The target is the ATP synthase F1 complex delta/epsilon subunit N-terminal domain-containing protein from Candidatus Acetothermia bacterium.

Target sequence: MAGYSLAQMNVRLIGAERQVFSGEATALYAQGTEGWFGILSRHAPAIFALEDAPLRIVTDSGEHVFRVRAGVVHVRRDEVVILADEVSEGA

Starting nanobody, numbered sequentially along the chain: QVQLVESGGGLVQAGGSLRLSCAASGFTSPIYYMAWYRQAPGKEREWVAAIFTIGGRTKYADSVKGRFTISRDNAKNTVYLQMNSLKPEDTAVYYCYVLDDGSYWGQGTQVTVSA

The two are predicted to dock like this:
């Protein structure tokens, strides 16, 4: 069904020097220390560690891929904040 | 209402010290990230230091590492920048930046370092 609105979450990716991404997303996937995990809207509150890993943010307009080092993913309701020492685009 | 109040700027001789403060109030969500930026005349605003509130990690620009220390007082929602061994090239307007569910900038405080 074209044009319908999927459940969204607000995602912010914060590197040491600046906010690298801010936007609504339908899903977030990352390679955590124990393997890949995914976050969808209304995920239970959680904190995940990312050592040196790809991070995929899926939006209605496409997919954004980053690589993060020494990151923490903080999930609360429909808010996802990723704090990382270094962030680069691409995997 | 969210407010950021910077203080502690001023005129100081090279080699001296200043301590900047940024008192954050009116926040209803957890603060995730606090930072200092600076902007010298004719230059783009540049990042100076940051503190991640989850885990307490601090990061510094190479130009200030070893001379500046960022810290915060969780009880007061206040972030500090201790600036030691100041150089004329540190002259700039210093801005506080705070991130919770939103993004907020202070109005800035002038730091002037004379030779």
């Amino acid at each position: 069904m074209a044009g319908y609105s999927l459940a969204q979450m607000n995602v912010r990716l914060i590197g040491a020097e600046r906010q690298v991404f801010s936007g609504e997303a339908t899903a977030l996937y990352a390679q955590g220390t124990e393997g890949w995990f995914g976050i969808l809207s209304r995920h239970a509150p959680a904190i995940f560690a990312l050592e040196d890993a790809p991070l995929r943010i899926v939006t209605d307009s496409g997919e954004h891929v980053f690589r993060v080092r020494a990151g923490v993913v903080h999930v609360r309701r429909d808010e996802v904040v990723i704090l990382a020492d270094e962030v680069s685009e691409g995997a | 209402q969210v407010q950021l109040v910077e203080s502690g700027g001023g005129l100081v001789q090279a080699g001296g010290s200043l301590r900047l403060s940024c008192a954050a109030s009116g926040f209803t969500s957890p603060i995730y990230y606090m930072a200092w930026y600076r902007q010298a005349p004719g230059k783009e605003r540049e990042w100076v230091a940051a503190i991640f509130t989850i885990g307490g990690r601090t990061k510094y620009a190479d130009s200030v590492k070893g001379r500046f220390t960022i810290s915060r007082d969780n009880a007061k929602n206040t972030v500090y920048l201790q600036m030691n061994s100041l150089k004329p090239e540190d002259t700039a307007v210093y801005y506080c930046y705070v991130l919770d569910d939103g993004s907020y900038w202070g109005q800035g405080t002038q730091v002037t370092v004379s030779a």

All structures and binding outcomes described here come from computation rather than measurement.

The first trial makes Y33K/L99D, in the binder's CDR1 and CDR3. The starting design cannot be placed reliably on the target, so neither old residue has known contacts. Predicted affinity increases, and the pair becomes the baseline. K33 hydrogen-bonds to the backbone of target G15 and A16, D99 forms a salt bridge with target R12, and both lie against target I14. These polar anchors may help fix the orientation, though their separate contributions are unknown.

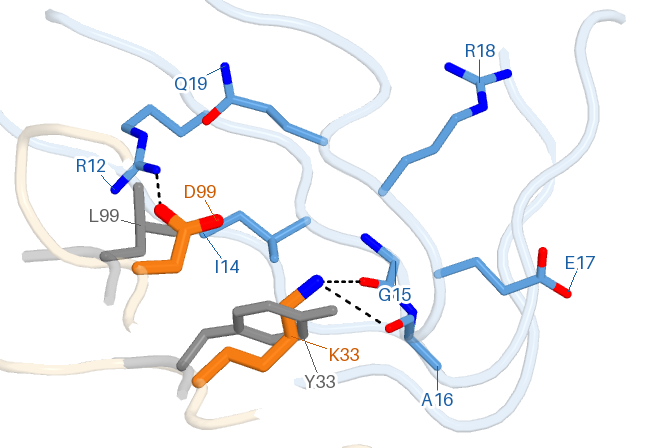
Y33K/L99D near target R12 and I14 through Q19, with old side chains gray, new ones orange and target residues blue. Dashes in these pictures mark polar contacts in a single prediction; the text goes by what most predictions agree on, which may be fewer bonds.

The next trial, D99Y/G102P, alters CDR3, where D99 pairs with target R12 and touches I14, and G102 only grazes R12. The variant ranks far worse, and no dependable binding mode emerges. Tyrosine gives up the salt bridge, while proline restricts a backbone that glycine left flexible. Either could be responsible.

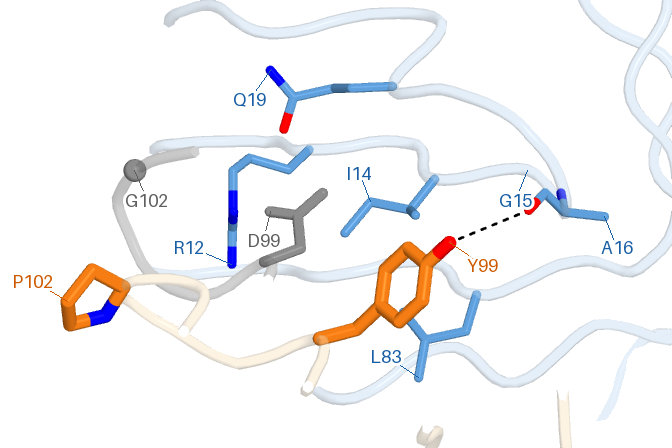
D99Y/G102P with target R12, I14, G15, A16, Q19 and L83.

In CDR2, I54 rests against target H74 and L83. With I54L, predicted affinity decreases. Leucine reaches the same residues, so the contacts do not explain the loss. Isoleucine branches closer to the backbone and may fit this strand surface better.

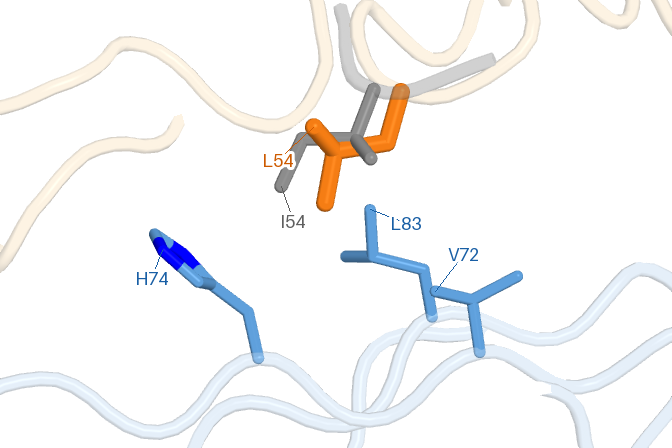
I54L beside target V72, H74 and L83.

A50T/D101S changes a CDR2 alanine that touches target A16 and a CDR3 aspartate that sits near the like charge of target E79. This design ranks better and becomes the baseline. T50 keeps the contact with A16 and adds a hydrogen bond to its backbone, while S101 brushes target R12. Binder R57 also gains hydrogen bonds to the backbone of target A70 and L83. The added bonds and the relief of charge repulsion could both contribute.

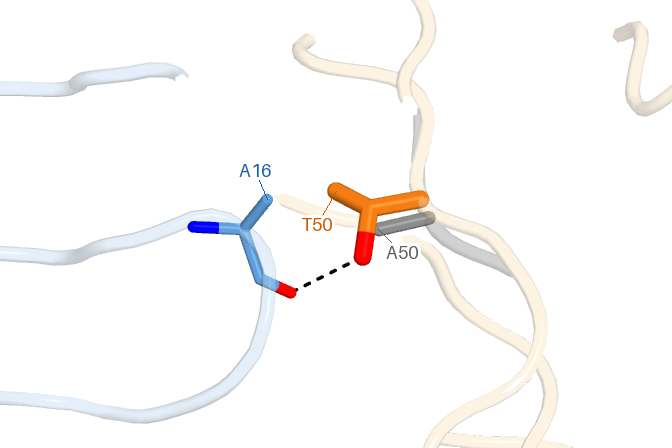
The A50T substitution next to target A16.

K33E/F52N comes next. K33 bonds to the backbone of target G15 and A16 and touches I14, while F52 in CDR2 covers target G15, A16, L83 and A84. Predicted affinity decreases sharply, and the model cannot settle on a placement. Glutamate cannot donate hydrogen bonds as lysine does, and asparagine lacks the broad nonpolar face of phenylalanine, so two anchors may be lost at once.

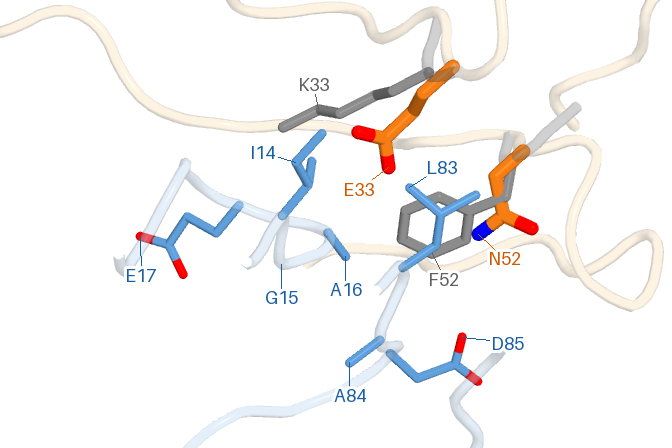
K33E/F52N laid onto the earlier design's pose, with target I14 through E17 and L83 through D85.

D100S replaces a CDR3 residue that bonds to target R12 through its own backbone. Predicted affinity increases, and S100 is carried forward. The backbone bond remains. Binder D99 regains contact with target I14, and binder R57 meets target D85 while losing its bond to L83. The direct contact does not account for the gain, but shedding a negative charge may help the loop settle.

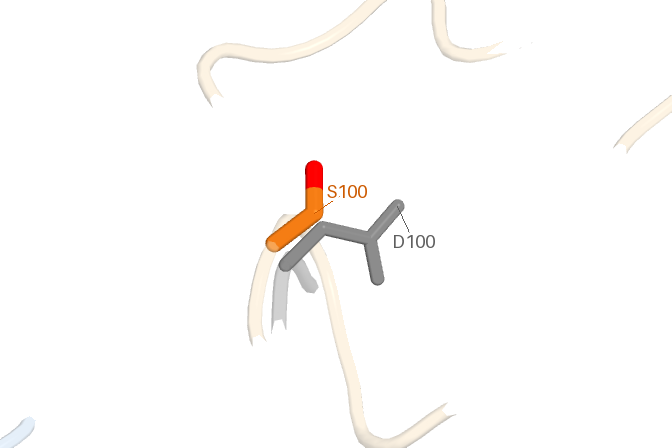
D100S, with no target residue close enough to be drawn.

Y32 in CDR1 hydrogen-bonds to target H74 and lies across H74, V81 and L83. The Y32E variant ranks worse than the baseline. Glutamate forms a salt bridge with target R76 and touches I14 and V81, but leaves H74 and L83. Binder R57, D99 and S100 also lose contacts, with target D85, I14 and R12 respectively. A new charge pair apparently cannot make up for a ring that covers a largely nonpolar patch.

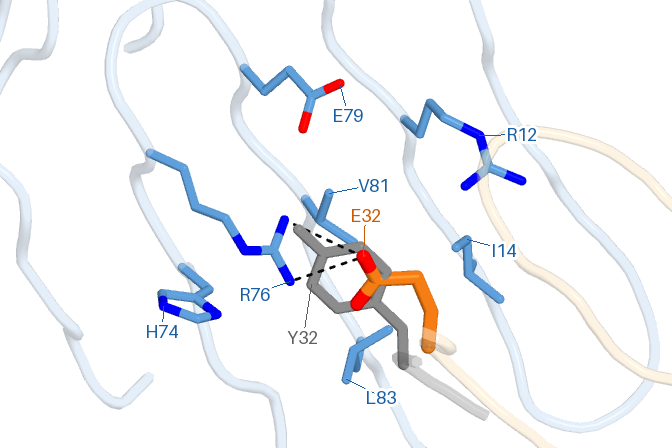
Y32E among target R12, I14, H74, R76, E79, V81 and L83.

D99F returns to the aspartate that pairs with target R12 and touches I14. The design ranks better, making F99 part of the baseline. The ring lies against target R12, I14 and V81, and this broader nonpolar contact seems to outweigh losing both the salt bridge and the backbone bond from binder S100 to R12. In hindsight, the D99Y/G102P result may reflect the proline, the tyrosine hydroxyl or the earlier background rather than ring size.

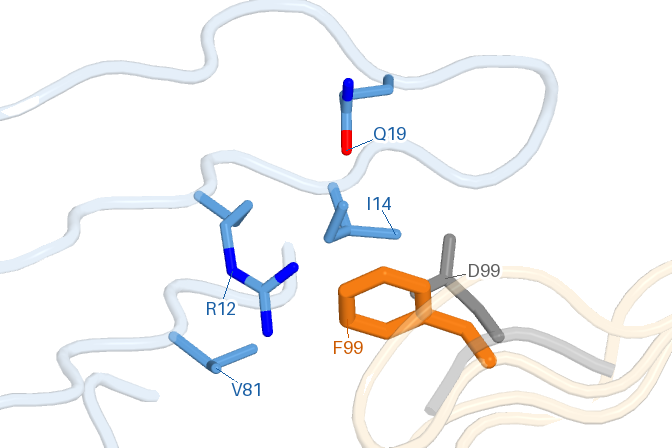
D99F with target R12, I14, Q19 and V81.

The F52L/G55L trial changes the ring covering target G15, A16, L83 and A84, along with a CDR2 glycine that has no lasting contact. Predicted affinity decreases. L52 keeps L83 and A84 but no longer reaches G15 or A16, L55 finds no consistent partner, and binder K33 picks up target I14. Reduced coverage at position 52 is a plausible cause, though the pair does not isolate it.

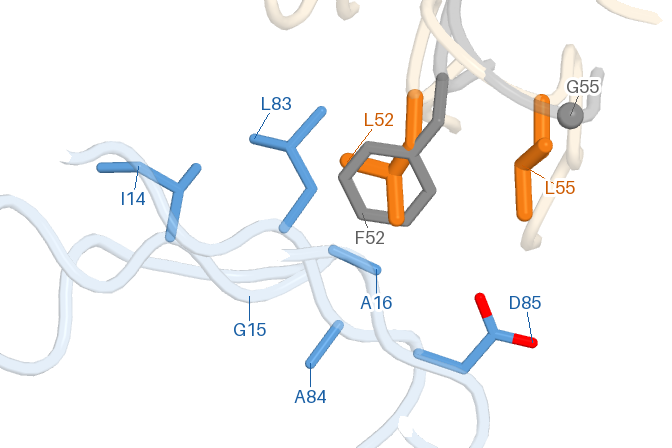
F52L/G55L with target I14, G15, A16, L83, A84 and D85.

F52L/I54L combines the same substitution at F52 with one at I54, which now touches target V72 as well as H74 and L83. The result ranks far worse. L52 only skims target L83, A84 and D85, whereas L54 retains its neighbors. The visible loss is at position 52, although a poorer fit at 54 may add to it.

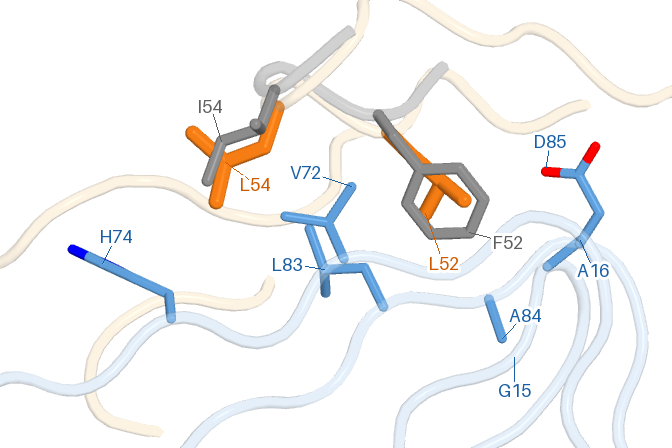
F52L/I54L with target G15, A16, V72, H74, L83, A84 and D85.

I54L is then tried alone on the current baseline, where isoleucine meets target V72, H74 and L83. Predicted affinity decreases, as it did earlier. Leucine keeps H74 and L83 but misses V72. Since it also fared worse with unchanged contacts, side-chain shape is a likelier explanation than V72 alone.

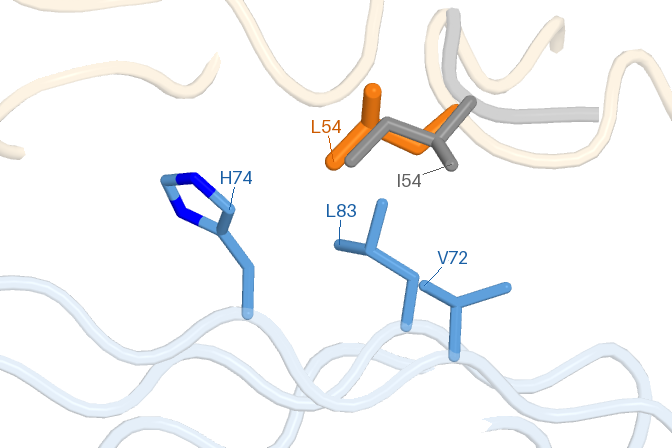
I54L against target V72, H74 and L83.

F52L by itself tests the ring that spans target G15, A16, L83 and A84. There is a large decrease in predicted affinity, and the binder's position becomes uncertain. Leucine is hydrophobic too, but it seems unable to bridge the target's loop and strand as a flat ring does. Why the loss was milder alongside G55L is unclear from the contacts.

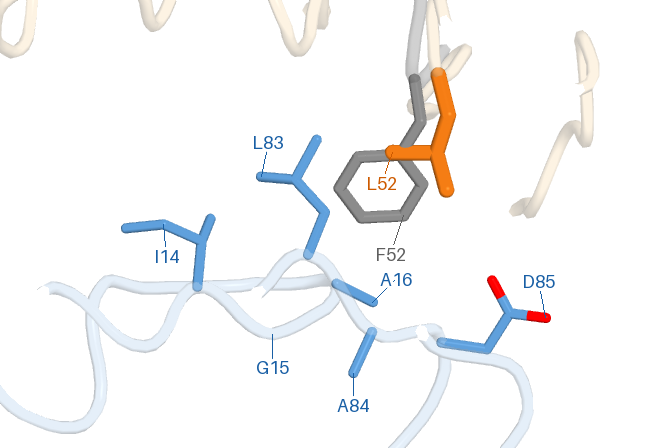
F52L with target I14, G15, A16, L83, A84 and D85.

S100D restores aspartate where serine now has only a glancing contact with target R12. It ranks worse, and D100 makes no persistent contact. Serine is thus preferred in both directions of the swap, perhaps through loop shape or overall charge, since neither side chain grips the target.

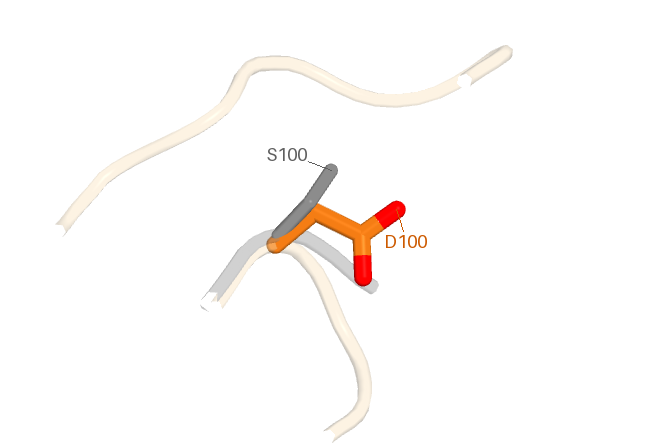
S100D, with no target residue near enough to appear.

T50A/G55L alters the threonine that touches target A16 and bonds to its backbone, together with the glycine that has no stable partner. Predicted affinity decreases. A50 still touches A16 but cannot make the hydrogen bond. L55 reaches target V72, and binder K33 meets target I14. These additions may not repay the missing bond, or replacing glycine may itself strain CDR2.

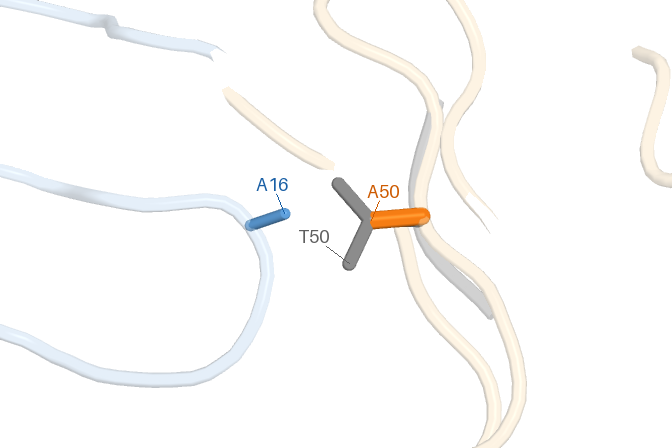
The T50A substitution beside target A16.

In R57K/F99L, the CDR2 arginine being replaced touches target A70 and forms a salt bridge with D85, while the phenylalanine covers target R12, I14 and V81. This variant ranks far worse. K57 preserves the salt bridge but loses A70, and L99 retains only I14. Binder K33 gains target I14, and binder S100 recovers its backbone bond to target R12. Keeping charge and hydrophobicity seems insufficient when both side chains cover less surface, though the loss cannot be divided between them.

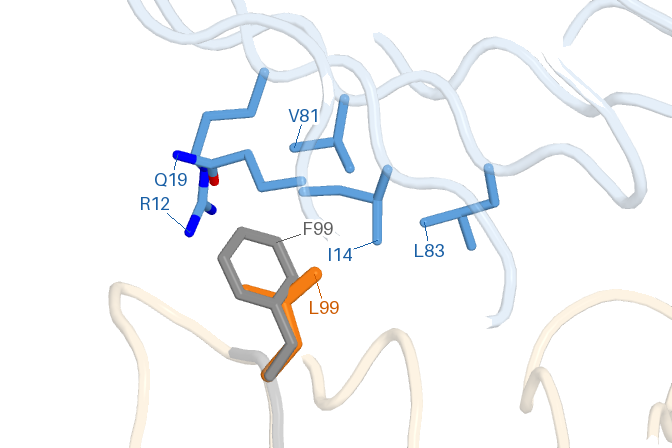
The F99L substitution with target R12, I14, Q19, V81 and L83.

Y32F removes just the hydroxyl from the tyrosine that bonds to target H74 and lies over H74, V81 and L83. Predicted affinity decreases. The ring keeps all those neighbors, but the hydrogen bond is gone. Together with Y32E, this suggests that the position benefits from both the ring and its polar tip.

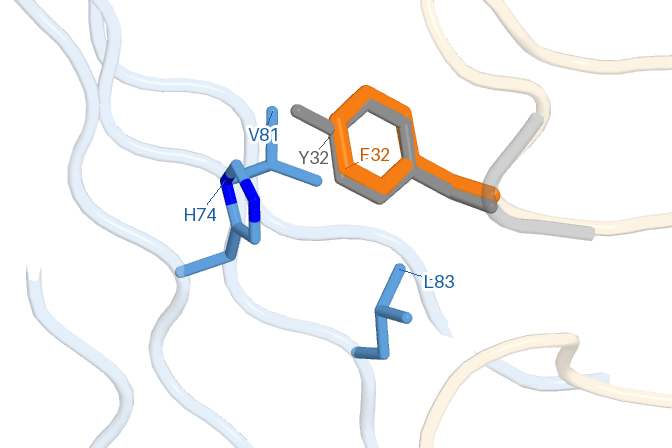
Y32F beside target H74, V81 and L83.

T50A/I54L changes the threonine bonded to target A16 and the isoleucine resting on target V72, H74 and L83. The design ranks far worse. A50 touches A16 without the hydrogen bond, L54 keeps the same neighbors, and binder K33 adds target I14. The drop exceeds that for I54L alone, which suggests that the threonine's bond matters.

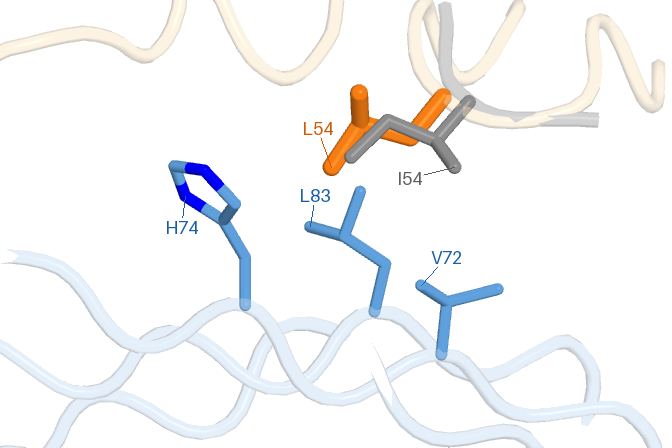
The I54L substitution with target V72, H74 and L83.

The best design overall is the baseline established by D99F. It carries Y33K/A50T/L99F/D100S/D101S, ranks far better than the start and has a confidently predicted interface.

Final sequence: QVQLVESGGGLVQAGGSLRLSCAASGFTSPIYKMAWYRQAPGKEREWVATIFTIGGRTKYADSVKGRFTISRDNAKNTVYLQMNSLKPEDTAVYYCYVFSSGSYWGQGTQVTVSA

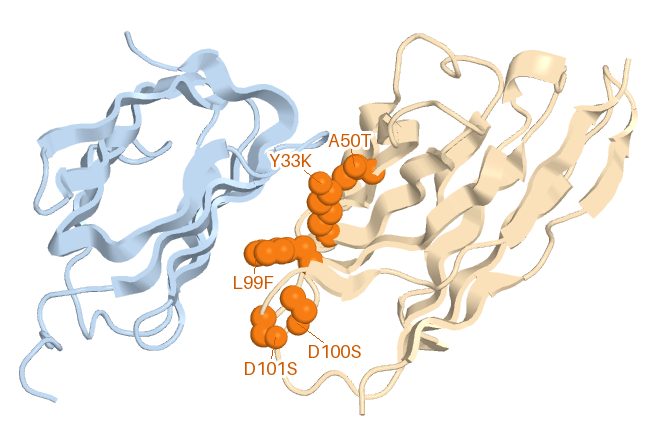
The whole final complex, with the target pale blue, the binder pale orange and side chains that differ from the start as orange spheres.

On this target, the predictions favor close-fitting rings and branched side chains over the strand surface formed by I14, V72, H74, V81 and L83. The binder does best with tyrosine at 32 to cover that surface and bond to target H74, phenylalanine at 52 to bridge loop and strand, isoleucine at 54, and phenylalanine at 99 to span target R12, I14 and V81.

The target's G15 to E17 segment offers its backbone to hydrogen-bond donors, supplied by binder K33 and T50 and by framework residues Y37 and W47. Binder R57 and K59 provide positive partners for target D85 and E86, although the individual contributions of these charges and of the framework residues are untested. In CDR3, the predictions favor small, neutral serine at 100 and, less certainly, at 101, whose backbone bonds to target R12.

They disfavor leucine as a stand-in at 52 or 54, loss of the hydroxyl at 32 and probably at 50, and acidic residues at 32 or 100. Even where a salt bridge is available, as at binder positions 32 and 99, the predictions favor a well-fitted aromatic ring.